User: The target is phycocyanobilin:ferredoxin oxidoreductase.

Target sequence: MYCLKQYIVLKTQQNYLRKCMIWDRLIKWQNETIEVLNKNLVEYDEPGMERFNDEKLGWVNRTWNNRYIRRAHLDVVDVRESKGLWMAHLCLFPMLTNGGPIYGFDIIAGQKKVTGAFHDFSPLLQKDHPLTKWFIEENKWYKPSKERELPDWAKAIFSGGMIAAGNVREEDELNKICNMAVSNLNNYIDKIRNHEGEAEMKDVIKAQNYYSEHQQKNPHTPRVMQSLGLPDEDIKLFCSDNLFPIVSENQPYL

Starting binder: MTKKERNLEDRRKALAVADIASAQKNPPSYKEFRAIVKKAGLDLKSSDVKYWMQVYARRRGEPFKD

Backbone model:
Amino acid sequence: MYCLKQYIVLKTQQNYLRKCMIWDRLIKWQNETIEVLNKNLVEYDEPGMERFNDEKLGWVNRTWNNRYIRRAHLDVVDVRESKGLWMAHLCLFPMLTNGGPIYGFDIIAGQKKVTGAFHDFSPLLQKDHPLTKWFIEENKWYKPSKERELPDWAKAIFSGGMIAAGNVREEDELNKICNMAVSNLNNYIDKIRNHEGEAEMKDVIKAQNYYSEHQQKNPHTPRVMQSLGLPDEDIKLFCSDNLFPIVSENQPYL
Amino acid sequence: MTKKERNLEDRRKALAVADIASAQKNPPSYKEFRAIVKKAGLDLKSSDVKYWMQVYARRRGEPFKD
């Protein structure tokens, strides 16, 4: 009886400390990421995004661009207090004649663990693109303690070195993932400049749209939006236009 | 087509026109871009269109002119 009470108190303290570590590290990642984006890109208010920026829903969407990166989008769902959930997506699309890959980082966390962390330099036209090869080689030292199996839609668009970590509980592993994501973001922004103009616009548009169409098959963001009370129409709109947009080919230059 | 569907298509067009023009080997000047936006049937007074024109001007290193 007495030993059981002591065990419960110790487990409660351990659970609380783990939650604080996870939340603090994710907020640190968010701040570090925003600092990198602010230093290298120019923030703008993307039209149609503001309807999904709702402080009552704990949802923030921010966008940046520059000459080489047509769109960098960070969304953070922070419902830690109400639902014990924190989620973020960061995606960078290069300019439409850039042959380089798409930068992606997705992370979903509950109170006891990061349930999934995903990171890639996803190739577009050239599966062995030099920047994707750099990503694979630079990050092969990291082995997730639990590797997430990828669904078919994901396998169709991600590199052969895509990082898919599951059930991250330990501070050391979370630090590795977050530090790697920020380091790779700096390198992506710097290196992507070298690939401007190397590919035909028509081909890049098709490849970027292929990536976005496959990402729109991801069920996790729609599930979270449903839990926030958003109607199905708004969920479809966010996923198609705000999270993973399509470039409309019905244009005067096309 | 509903008003909501038309607005979404116009937003997609404005985004695409700005990104496509920026990616040309010889990108249009800001003045030429305004003409392109008008020819695409986009309302130059729309806040959505005006915002993408500001983004384009910045990408060109040119002052934005309403």

All structures and binding effects here are model predictions, so experiments might show something different.

Tell me whether the binder swap R59I affects binding.

Model: It seems to: predicted binding weakens sharply. In the starting design, R59 on the binder's third helix hydrogen-bonds to the backbone of target R70. Isoleucine's side chain cannot make that bond, and the candidate has no reliable placement on the target. The starting design remains the incumbent, the best so far.

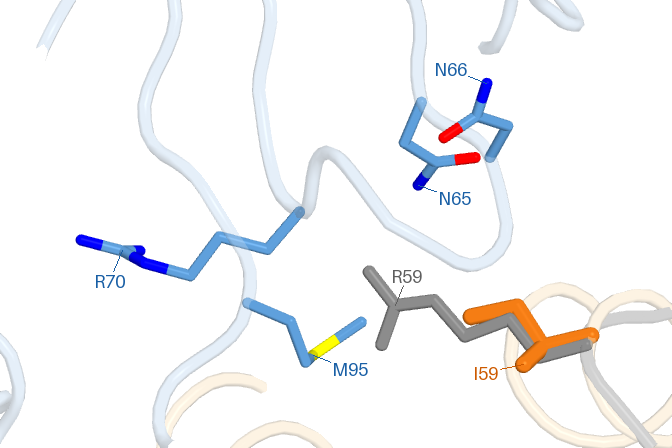
R59I overlaid on the starting pose, with the old side chain gray, the new one orange, and target N65, N66, R70 and M95 blue. These views use one predicted model apiece and draw its polar contacts as dashes; a bond that most other predictions lack is treated as absent in the text.

User: True or false: relative to the incumbent, S22M with Q24L would favor binding.

Model: False; the pair is predicted to disfavor it strongly. Binder S22, on the first helix, rests against target M95, while Q24, in the following loop, grazes target M201. With both more hydrophobic, no convincing complex emerges, and neither swap can be blamed separately.

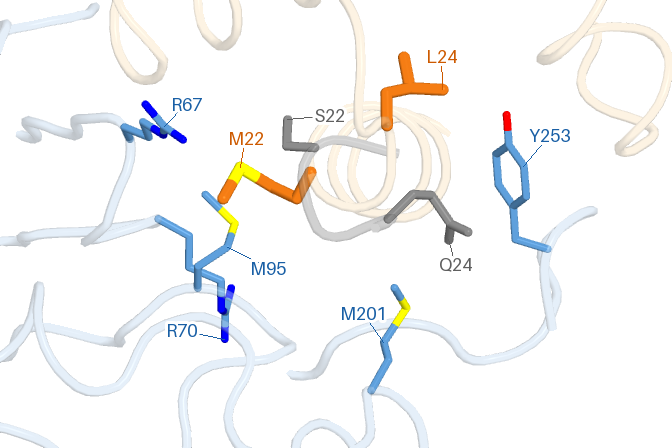
S22M and Q24L overlaid on the starting pose, near target R70, M95, M201 and Y253.

User: True or false: R59L would cost the binder some binding.

Model: True, the computed loss is large, and the binder's position becomes uncertain. Leucine, like isoleucine, gives up the charge and the hydrogen bond to target R70, suggesting that the trouble goes beyond side-chain branching.

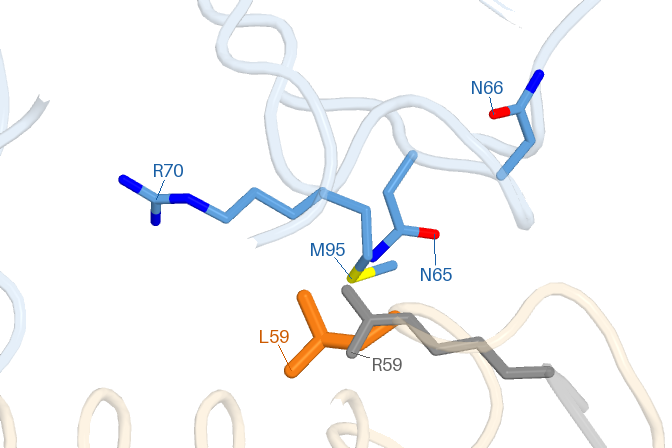
R59L overlaid on the starting pose, beside target N65, N66, R70 and M95.

User: Tell me whether N7S with I20E affects binding.

Model: It appears to: modelled binding falls steeply. On the binder's first helix, N7 has no lasting target contact, but I20 nestles among target M201, I205, V247, Q251 and L254. Burying a charge in that largely hydrophobic patch could explain why the candidate finds no settled position, though the swaps are not separated.

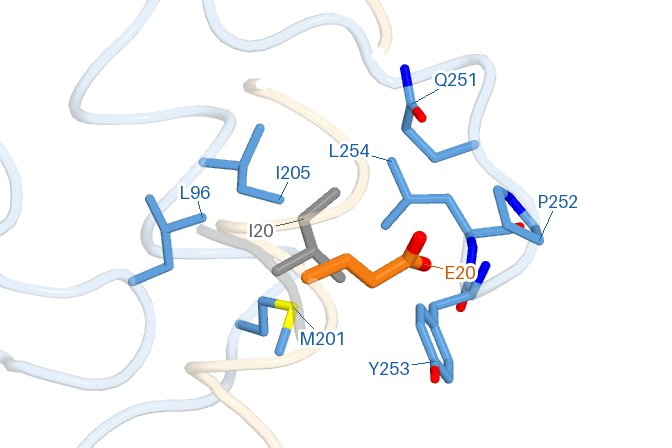
I20E overlaid on the starting pose, among target M201, I205, Q251 and L254.

User: True or false: A23I would favor binding over the incumbent.

Model: False; expected binding is much weaker. Binder A23, at the end of the first helix, fits against target M95 and L96. The isoleucine version has no dependable fit, perhaps because the space suits only a small side chain.

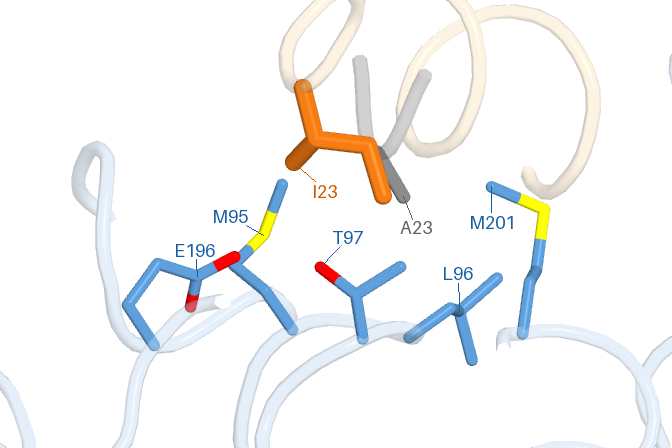
A23I beside target M95, L96 and T97.

User: True or false: R11E would sacrifice some binding.

Model: True, a great deal is predicted to go. R11, on the binder's first helix, lies against target P47 and G48, and with glutamate no clear binding mode remains. The shorter side chain may lose that packing, and nearby target D241 may repel it.

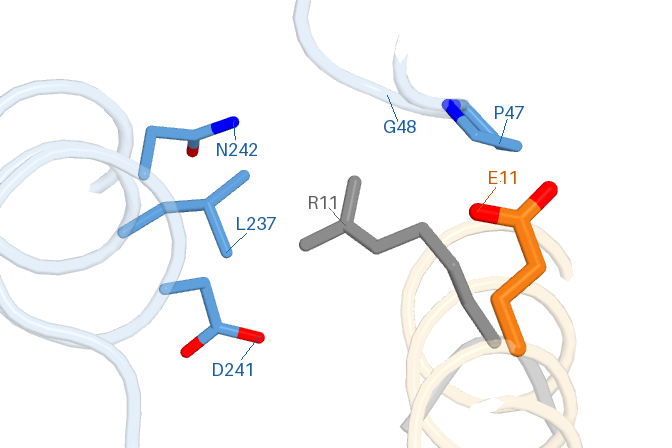
R11E overlaid on the starting pose, near target P47, G48 and D241.

User: Tell me whether Q24K affects binding.

Model: It seems to: predicted binding improves. Where the binder's loop glutamine only brushes target M201, lysine packs against M201 and Y253, plausibly through its long hydrocarbon stem. Binder A21 also meets target Y253, and binder K4 is no longer close to the like charge of target R51. Q24K is carried forward in the new incumbent.

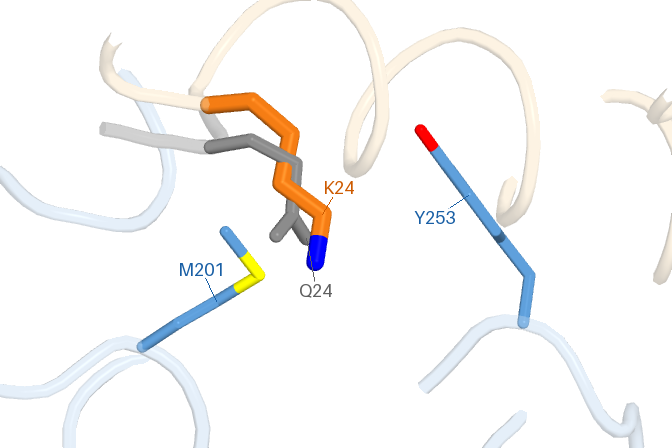
Q24K with target M201 and Y253.

User: True or false: relative to this incumbent, V55L would favor binding.

Model: False; it is computed to disfavor binding heavily. V55, on the binder's third helix, touches target Y44. With the larger leucine the candidate cannot be placed reliably, and that contact alone does not explain why.

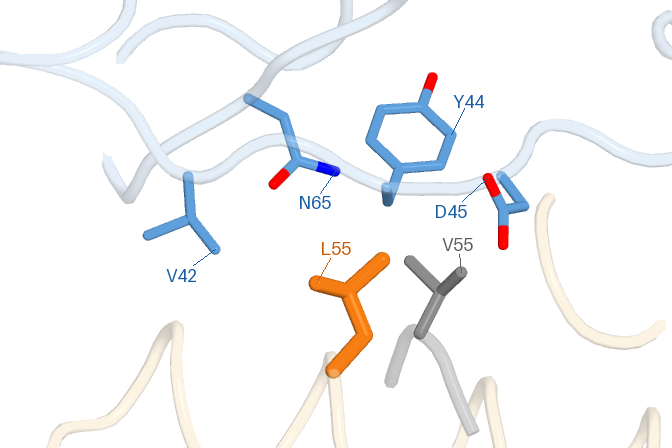
V55L near target V42, Y44, D45 and N65.

User: True or false: L15R together with V55L would cost some binding.

Model: False; the candidate gains predicted binding. L15, on the binder's first helix, hardly reaches target R70 and I246. Arginine there forms a salt bridge with target E46, hydrogen-bonds to the backbone of D241 and lies against P245, despite the target's positive R71 nearby. Binder L55 meets target Y44, as valine does. Elsewhere, binder Y51 gains contact with target D45, while binder S22 and A23 leave target M95 and binder K24 leaves target M201.

Since V55L alone fares badly, L15R appears to drive the gain, though whether leucine helps alongside it is unknown. Both swaps join the incumbent.

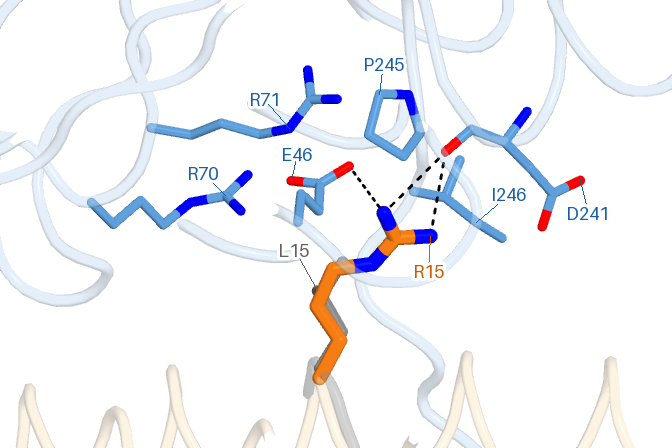
L15R among target E46, R71, D241 and P245.

User: Tell me whether K13L with I20V affects binding.

Model: It seems to: modelled binding weakens greatly. On the binder's first helix, position 13 shifts from target N250 to Q251. The shorter V20 keeps most of its neighbors but loses target I205, and binder R11 loses target G48. Either swap, or both, could be responsible.

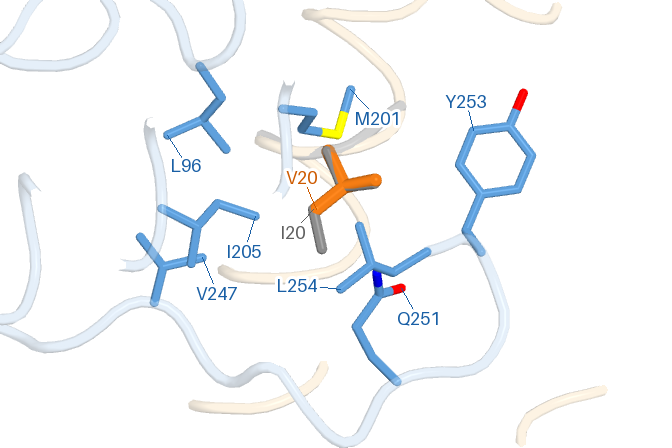
I20V among target M201, I205, Q251, Y253 and L254.

User: True or false: A40F would improve on the incumbent's binding.

Model: False; predicted binding is weaker. A40, on the binder's second helix, touches target P252, and phenylalanine reaches Y253 as well. Binder S22 and A23 regain target M95, but binder R11, K13 and V17 lose target G48, N250 and Q251, respectively. The ring may win local packing by nudging the first helix out of place.

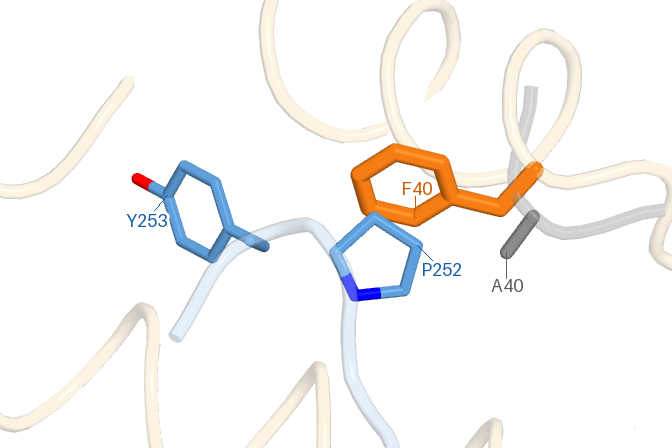
A40F with target P252 and Y253.

User: True or false: R59E would cost the binder some binding.

Model: True, computed binding drops. In the incumbent, binder R59 only skims target N65 and R70. Glutamate forms a salt bridge with target R67, but the binder sits differently on the target. As hydrophobic replacements also lose, arginine may help maintain the favored orientation even with little direct contact.

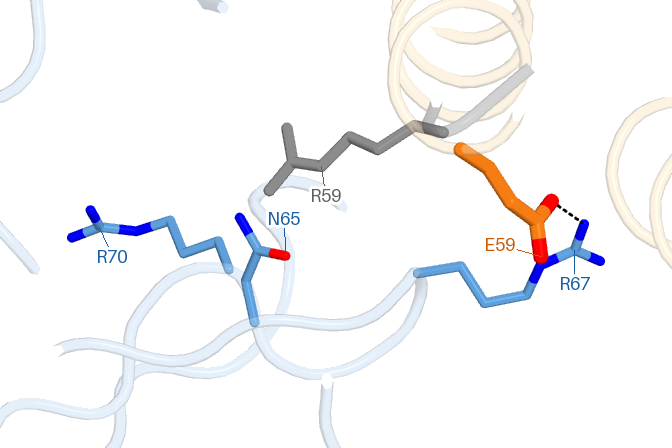
R59E near target N65, R67 and R70.

User: Tell me whether K13L alone affects binding.

Model: It appears to: expected binding is far weaker. Leucine again trades target N250 for Q251, while binder V17 loses target Q251 and binder A40 loses target P252. Lysine may suit this polar stretch of target loop better. K13L is thus enough for a large loss, leaving the effect of I20V unresolved.

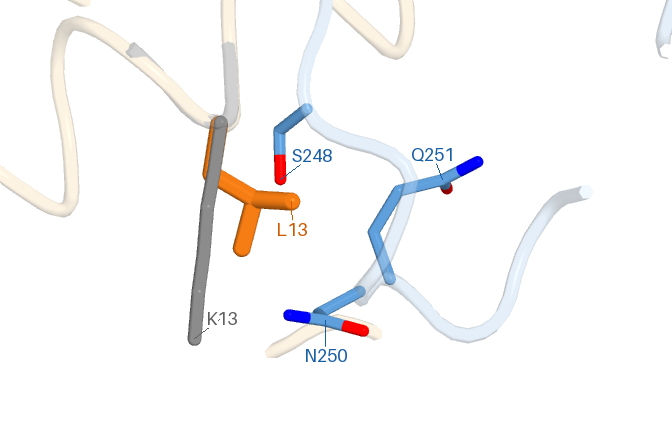
K13L beside target S248, N250 and Q251.

User: True or false: relative to the incumbent, V17L would favor binding.

Model: True, predicted binding improves. Valine and leucine both rest against target Q251 from the binder's first helix, so the contact changes lie elsewhere. Binder K13 moves from target N250 to Q251, binder R15 adds a salt bridge with target D241, and binder D19 reaches target L96. The longer side chain may seat the helix more favorably. V17L joins the incumbent.

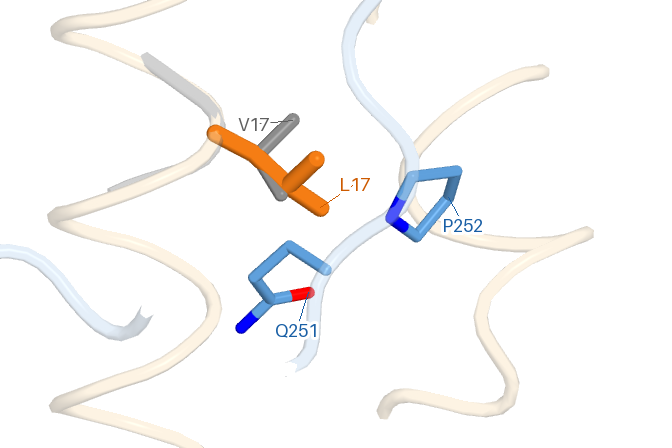
V17L with target Q251 and P252.

User: True or false: D48E would give up some binding.

Model: True, the modelled loss is large. D48, on the binder's third helix, sits against target P47, and the glutamate candidate has no trustworthy placement. The charge is unchanged, so the extra length is the likely problem.

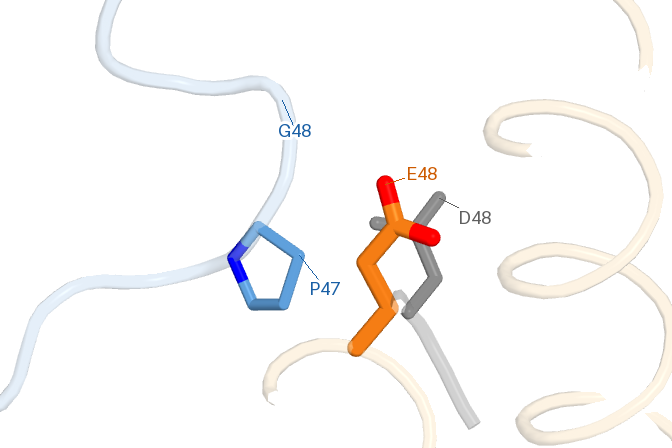
D48E beside target P47 and G48.

User: Which design ranks best overall?

Model: The one carrying L15R, V17L, Q24K and V55L, which is predicted to bind far better than the start, with a confidently modelled interface.

Its sequence: MTKKERNLEDRRKARALADIASAKKNPPSYKEFRAIVKKAGLDLKSSDVKYWMQLYARRRGEPFKD

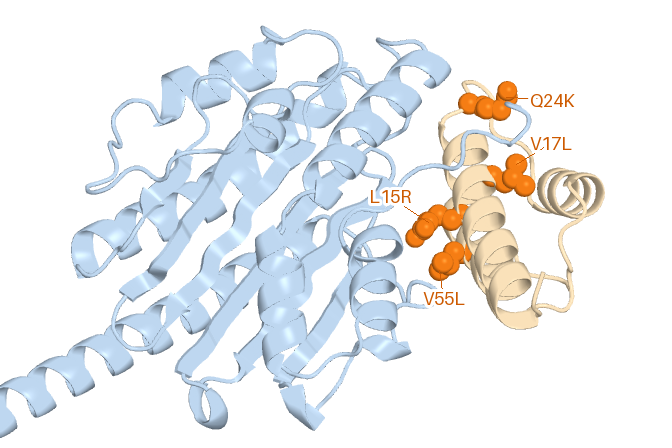
The whole final complex, with the target pale blue, the binder pale orange and the side chains changed from the start as orange spheres.

User: What does this target want from a binder?

Model: The predictions favor a first helix that matches the target's charges: binder K4 with target E233, R12 with target D241, R15 with target E46 and D241, and D19 with target R70. That helix also supplies packing, with hydrophobic I20 against target M201, I205, Y253 and L254, L8 against target L237, and R11 against target P47 and G48. Lysine at 13 and leucine at 17 are favored beside target Q251, and a small alanine at 23 beside target L96.

On the third helix, the short D48 and aromatic Y51 and W52 gather around target P47, while L55 meets target Y44. Lysine at binder position 24 and arginine at 59 are also preferred, although neither has a steady contact in the final complex.

The predictions disfavor extra bulk at binder positions 23, 40 and 48, glutamate at 11, leucine at 13, hydrophobic or acidic replacements at 59, and L55 without R15. Keeping I20 looks prudent, though its replacements appear only alongside other swaps.